# A minibinder for a YdhG-like protein

The target is a YdhG-like domain-containing protein from Flavobacterium.

Target sequence: MNMFAKNEAKSVEEYLLMVPDNQKQNIDFLHDFIQKAVPNLKPYFASNMIGYGSFYYLDSKKQKRDWPIIALANQKNYISIYVCAIVEDKSAVEEYKKELGKLSKGISCIRFKKIEEINLETLEIVLKLAEKNPGVAGATLVEQIVARTAIIC

Starting binder: PPSLSPEERRREVLRILREMFRYMRSVRGPDLGVRFGQKDVVDMLEDPGSSADDIEDALRTHGFSERSLRRLRRYVERIRRILR

Folding the sequences together gives this model.
């Protein structure tokens, strides 16, 4: 059996067992770090990620849906942490991206290959902001595409 | 035609992204997984250290099926050829 097949995990515990050996120490550390930073945001398995707490939002059809406030995802070549937190009507990850470390690019998540690339003190601040004011913010996707396309090209 | 001007490249990348994002909405429905997937695509296309495989892995995490991922990968590869 291929223990690296994430689709087969059905719980946080199974997900953690399926993390490849080269990422297991980092994922175990981050799982513990997140739980200690925001102990009221209980972990659960969110399909292909470990979620911590949840919040409600309205989708594009005005239907109420839920989403994890914080999510930890192990990928083949990197680790992603998604944090849905608002500060002054903006994404907390976007506002703190320069302080989060050298790998924090873009506006959607904290992405890195090695854990020493993150400023853990700043990560804790961002995680605690998510507990306090969860949500998603920012310009519409069209405005983001236009701004980003100018940079890409 | 390999010699696109910078403005032609920008227009073509934007056209393909709009097609890709429309497809993502059509197959996933209205949830934040689509929005985070679209943001991950743009973020990782800007990152020279990110491969098409890395982008596909991010999209899989947001719940796109293997069938959808095959088509999404073709969009990513078309864009990357222009940006190369």

All structures and binding changes here come from a model's prediction of each mutant's interface, not from measurement.

## Helix 2 and its neighbours

What does R35I do to the starting binder?

R35, in binder helix 2, hydrogen-bonds to the backbone of target A137. The mutant is predicted to bind better and becomes the template, the best design so far, on which new substitutions are made. I35 only grazes target I145, but binder K39 now rests against I145, and binder S50 and D57 reach target Y78 and Q75. The gain may come from this wider resettling.

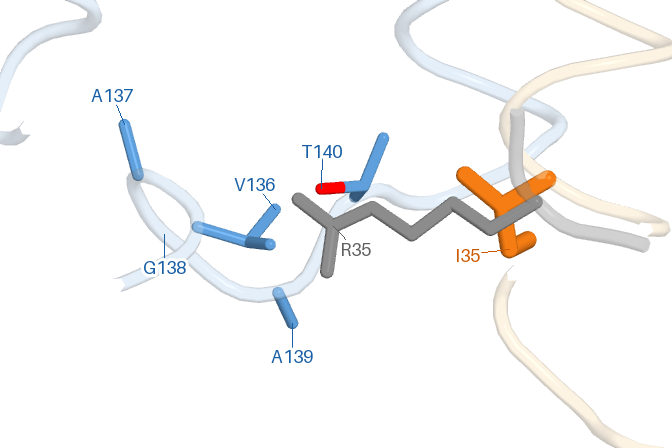
R35I, with the old side chain in gray, the new one in orange and target V136 to T140 in blue. Only one of the repeated predictions is pictured each time, with dashes for its possible hydrogen bonds; the discussion ignores those that don't recur across predictions.

How does L32M/L45Q/T61A fare?

Binder L32 nestles against target Y57, W67 and V136, while L45 has no lasting contact. T61, in helix 3, touches target M49 and hydrogen-bonds to Q75. Predicted binding is far worse. No reliable pose emerges, so contacts cannot show which substitution is responsible.

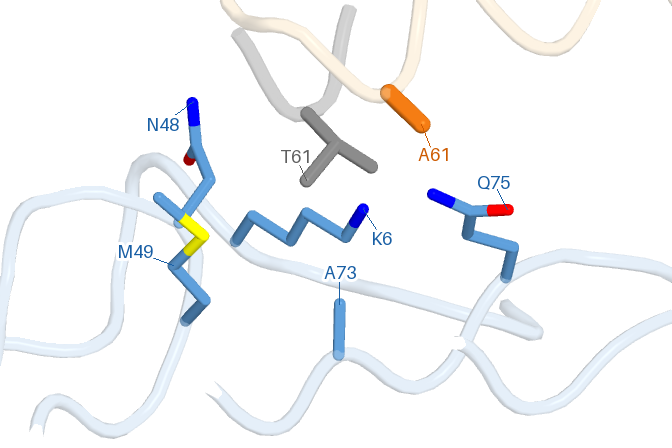
T61A, overlaid on the template's pose, near target N48, M49 and Q75.

What happens when D43E lengthens an acidic side chain?

Binder D43 touches target G106 and hydrogen-bonds to the I107 and S108 backbone and the S108 side chain. This mutant is predicted to bind worse. E43 keeps those bonds and adds a salt bridge to target R111, so the contacts do not explain the loss.

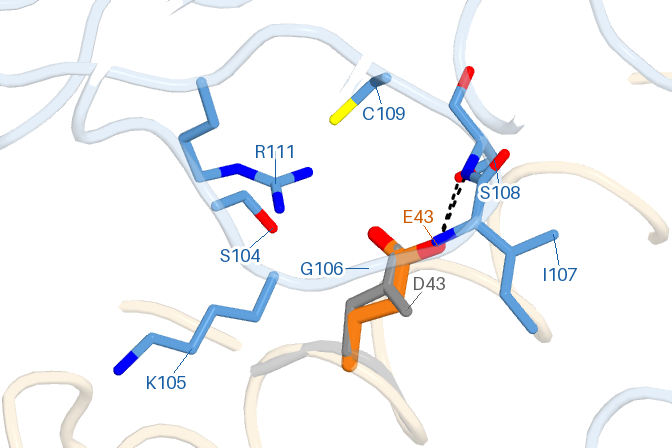
D43E beside target G106, I107, S108 and R111.

What comes of L32M/G33D/A58K?

Binder L32 lies against target Y57, W67 and V136, G33 brushes W67, and A58 lightly touches Q75 and R111. The combination is predicted to bind far worse, with no dependable pose. New charges at two small residues may be hard to accommodate, though L32M could also contribute.

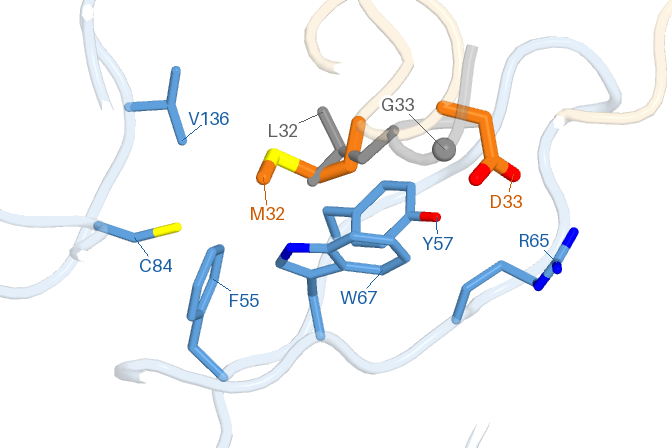
L32M and G33D near target Y57, W67 and V136.

How does the interface respond to M44K?

M44, in binder helix 2, rests on target Y78 and R111. With lysine there, the design is predicted to bind far worse and cannot be placed with confidence. A positive charge next to target R111 is probably repelled where neutral methionine fits.

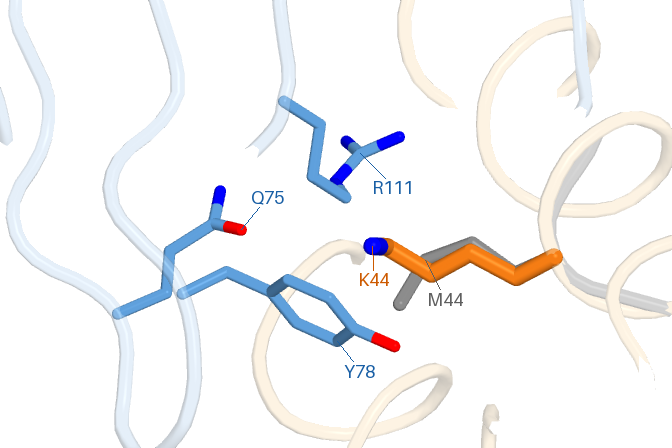
M44K, overlaid on the template's pose, beside target Q75, Y78 and R111.

## The outer helices and the central face

What is the effect of L83M in helix 4?

Binder L83 leans on target I152. Predicted binding stays about the same, and the template is kept. M83 makes no lasting contact, which suggests that this peripheral touch is dispensable.

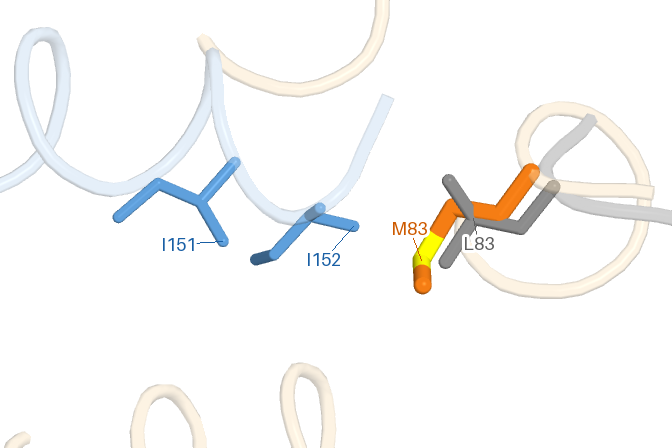
L83M near target I151 and I152.

And L14K, in helix 1?

Binder L14 sits against target V146. The mutant is predicted to bind about as well as the template and is not carried forward. K14 still touches V146, perhaps using its hydrocarbon stem while the charged tip stays in water.

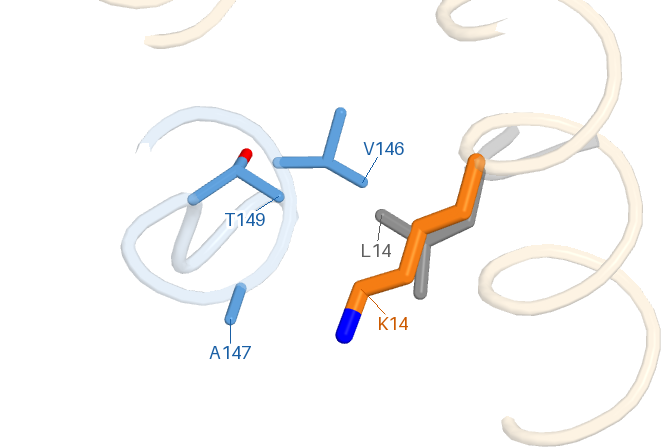
L14K beside target V146, A147 and T149.

What follows from L32Q/F36R/V42L?

Binder L32 and F36 both touch target W67, with L32 also on Y57 and V136, and F36 on Y82 and C84. Binder V42 meets target I145. The result is far worse predicted binding and no trustworthy pose. Polar side chains probably suit this largely aromatic patch poorly, although no substitution is tested alone.

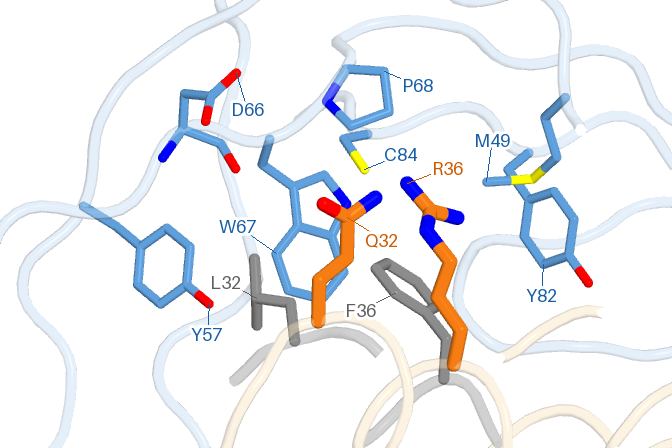
L32Q and F36R among target Y57, W67, Y82 and C84.

What if D43L swaps an acid for a hydrocarbon?

Binder D43 hydrogen-bonds to the target loop at I107 and S108. The leucine version is predicted to bind far worse. L43 still touches target G106, but the hydrogen bonds are gone, likely leaving the loop's polar groups without a partner.

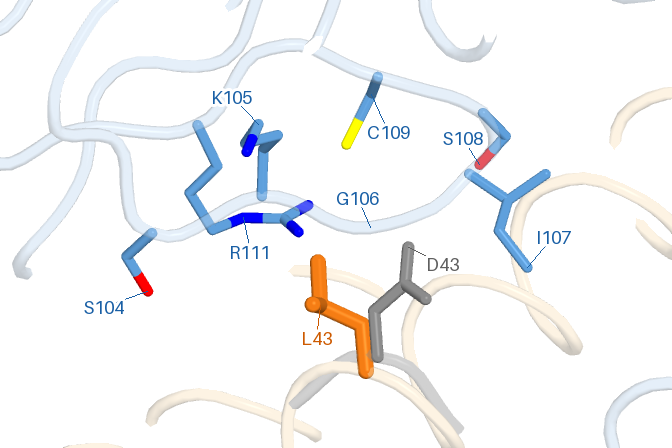
D43L against target G106, I107 and S108.

What does P6V do at the start of helix 1?

Binder P6 has no regular contact with the target. Predicted binding is essentially unchanged, so proline stays. V6 merely skims target I152, apparently too lightly to matter.

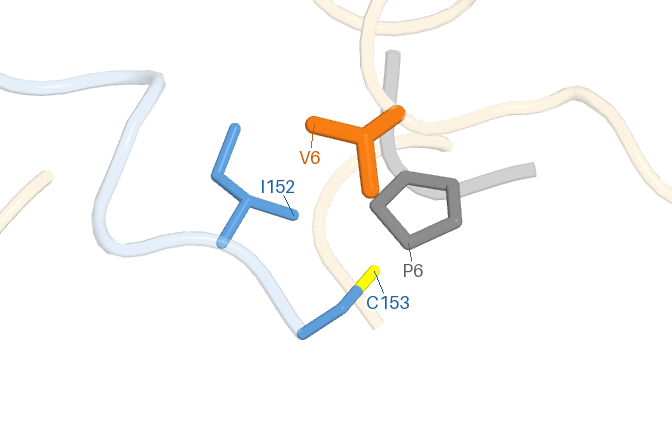
P6V near target I152 and C153.

## The charged side chains of helix 2

How does D40W/M44D/H62Y compare with the template?

Binder D40 and H62 hydrogen-bond to target Y82, D40 forms a salt bridge with R111, and M44 touches Y78 and R111. This mutant is predicted to bind far worse.

New contacts do form: W40 lies against target Y82, K105, C109 and R111, D44 pairs with K105 and R111, and Y62 keeps the Y82 bond while reaching W67. However, the polar bonds of binder D40 vanish, and binder D43 loses target G106 and the S108 backbone. The added bulk may disturb a well-matched polar network.

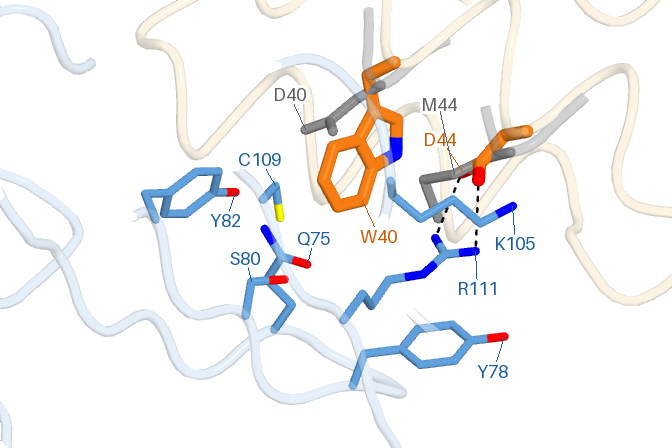
D40W and M44D with target Y78, Y82, K105 and R111.

Where does F21M/D31F/D43N lead?

Binder F21 rests on target I145 and V146, D31 grazes Y57 and R65, and D43 bonds to I107 and S108. Together the substitutions are predicted to make binding worse. M21 retains only I145, F31 meets R65, and N43 trades its loop hydrogen bonds for one to target R148. That trade is a plausible cause, but it is not isolated.

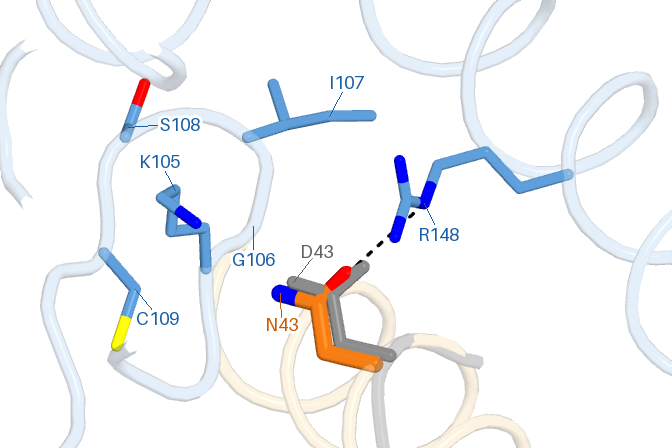
D43N beside target G106, I107, S108 and R148.

What about P30L/D43R/E46L?

Binder P30, in a loop, lightly touches target Y57, D59, S60 and R65. Binder D43 holds the target's S108 loop, and E46 brushes target R148 and I151. The design is predicted to bind far worse, and its pose is uncertain. Arginine at binder position 43 may be repelled by target R111 and R148, though the other substitutions could share the blame.

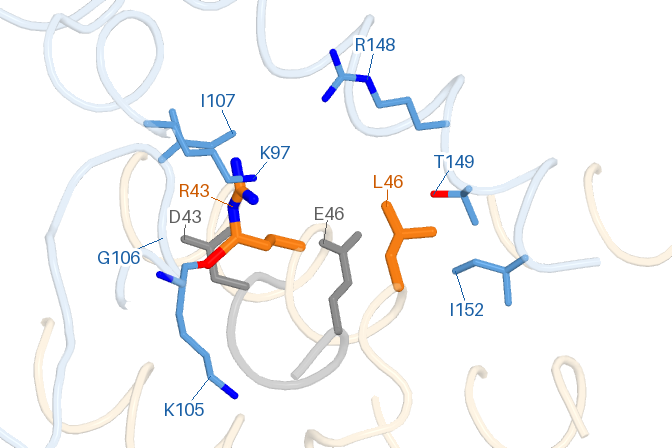
D43R and E46L near target K105, G106, R148 and I152.

What happens with K39E/V42A/E46I?

Binder K39 touches target S108 and I145, V42 also touches I145, and E46 only skims R148 and I151. The mutant is predicted to bind better and becomes the new template.

E39 hydrogen-bonds to the backbone of target I107, S108 and C109. Binder D43 lets go of that loop and forms salt bridges with target R111 and R148. I46 settles on target I152, while A42 makes only faint contact. Backbone NH groups are good partners for a carboxylate, so E39 may be freeing D43 for the arginines, but the credit belongs to the three substitutions jointly.

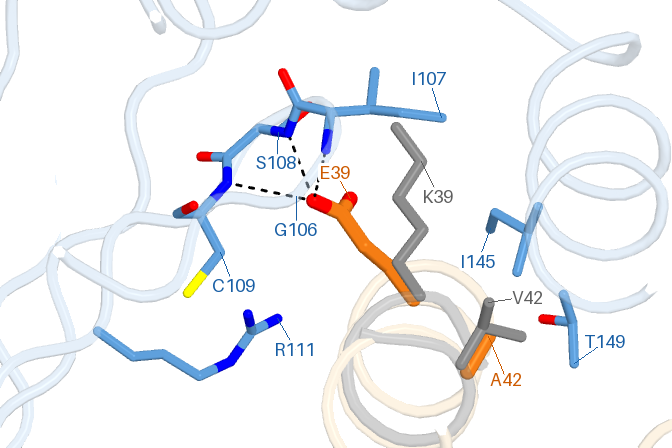
K39E and V42A with target G106 to C109, I145 and T149.

## Helix 3 and the target's loops

How does R10D/D54N/T61E affect this template?

Binder R10 hydrogen-bonds to the backbone of target A150 and touches C153. In helix 3, D54 bonds to target N77 and Y78, and T61 to target K6, N48 and Q75. Binding is predicted to be far worse. Without a credible pose the cause is unclear, though each substitution alters a hydrogen-bonding residue.

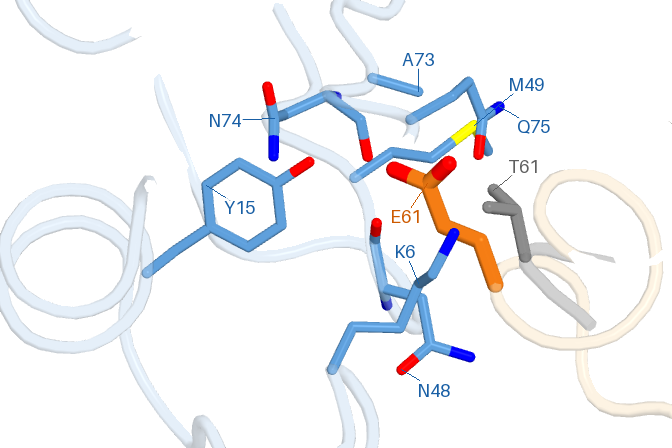
T61E, overlaid on the template's pose, among target K6, N48, M49 and Q75.

What does D43N/A58L/R60E bring?

Binder D43 now pairs with target R111 and R148, the A58 backbone bonds to target Y78, and R60 grazes target N48. This combination is predicted to bind far worse and yields no convincing pose. Neutral asparagine cannot form salt bridges, which may account for part of the loss.

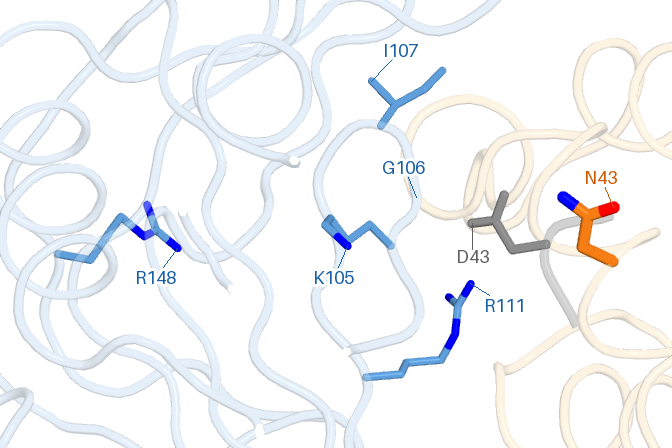
D43N near target G106, R111 and R148.

How does G33D/E39M/D57T turn out?

Binder G33 brushes target W67, E39 bonds to the backbone from I107 to C109, and D57 lightly touches Q75, K76 and Y78. The mutant is predicted to bind far worse. D33 presses on W67, T57 meets Q75, and M39 lies along the loop without hydrogen-bonding to it. Binder D31 also comes close to the like-charged target D59. Both the lost bonds and the repulsion may contribute.

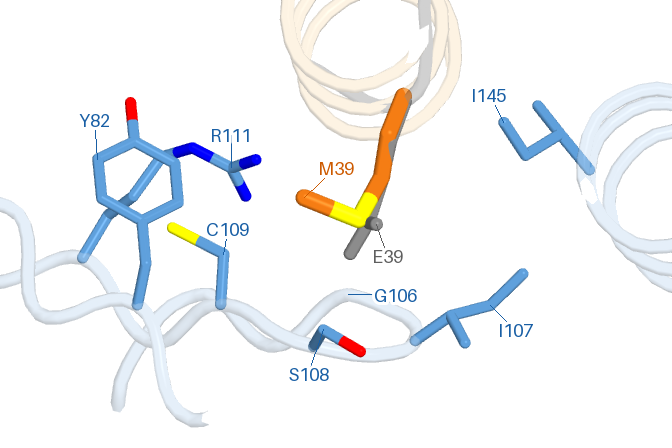
E39M beside target Y82, I107, S108, C109 and I145.

## The whole interface

The best design overall carries R35I/K39E/V42A/E46I. It is predicted to bind far better than the starting binder, with a confidently modelled interface.

Final binder: PPSLSPEERRREVLRILREMFRYMRSVRGPDLGVIFGQEDVADMLIDPGSSADDIEDALRTHGFSERSLRRLRRYVERIRRILR

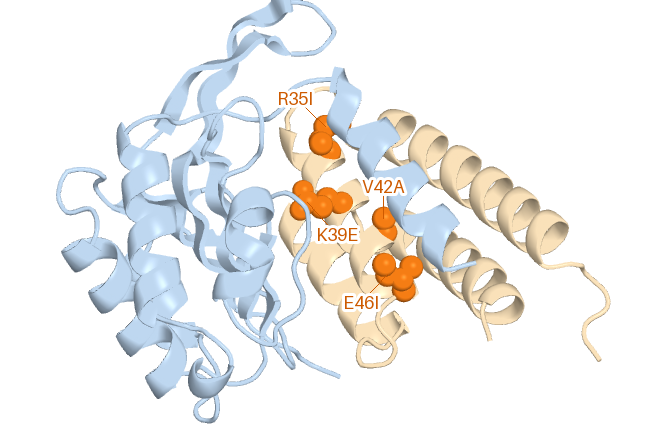
The final complex, with the target in pale blue, the binder in pale orange and the R35I/K39E/V42A/E46I side chains as orange spheres.

What does this target want from a binder?

The predictions favor a helix 2 with acids at its centre: E39 for the target backbone from I107 to C109, D40 for target Y82 and R111, and D43 for target R111 and R148. Aspartate looks best at binder position 43, where every mutant tried fares worse, even the one with glutamate.

Around these acids, they favor hydrophobic side chains: binder L32 and F36 on the patch around target W67, I35 by target L141, M44 against target Y78 and R111, and I46 on target I152. Helix 3 adds hydrogen bonds through D54, T61 and H62, although these are changed only in combinations. Binder positions 6, 14 and 83 each tolerate the one substitution tried.

The predictions argue against lysine at binder position 44 and against losing the acid at 43. Less certainly, they also disfavor polar replacements for L32 and F36, aspartate at 33, and hydrophobic replacements for E39 and D40, even when these add contacts.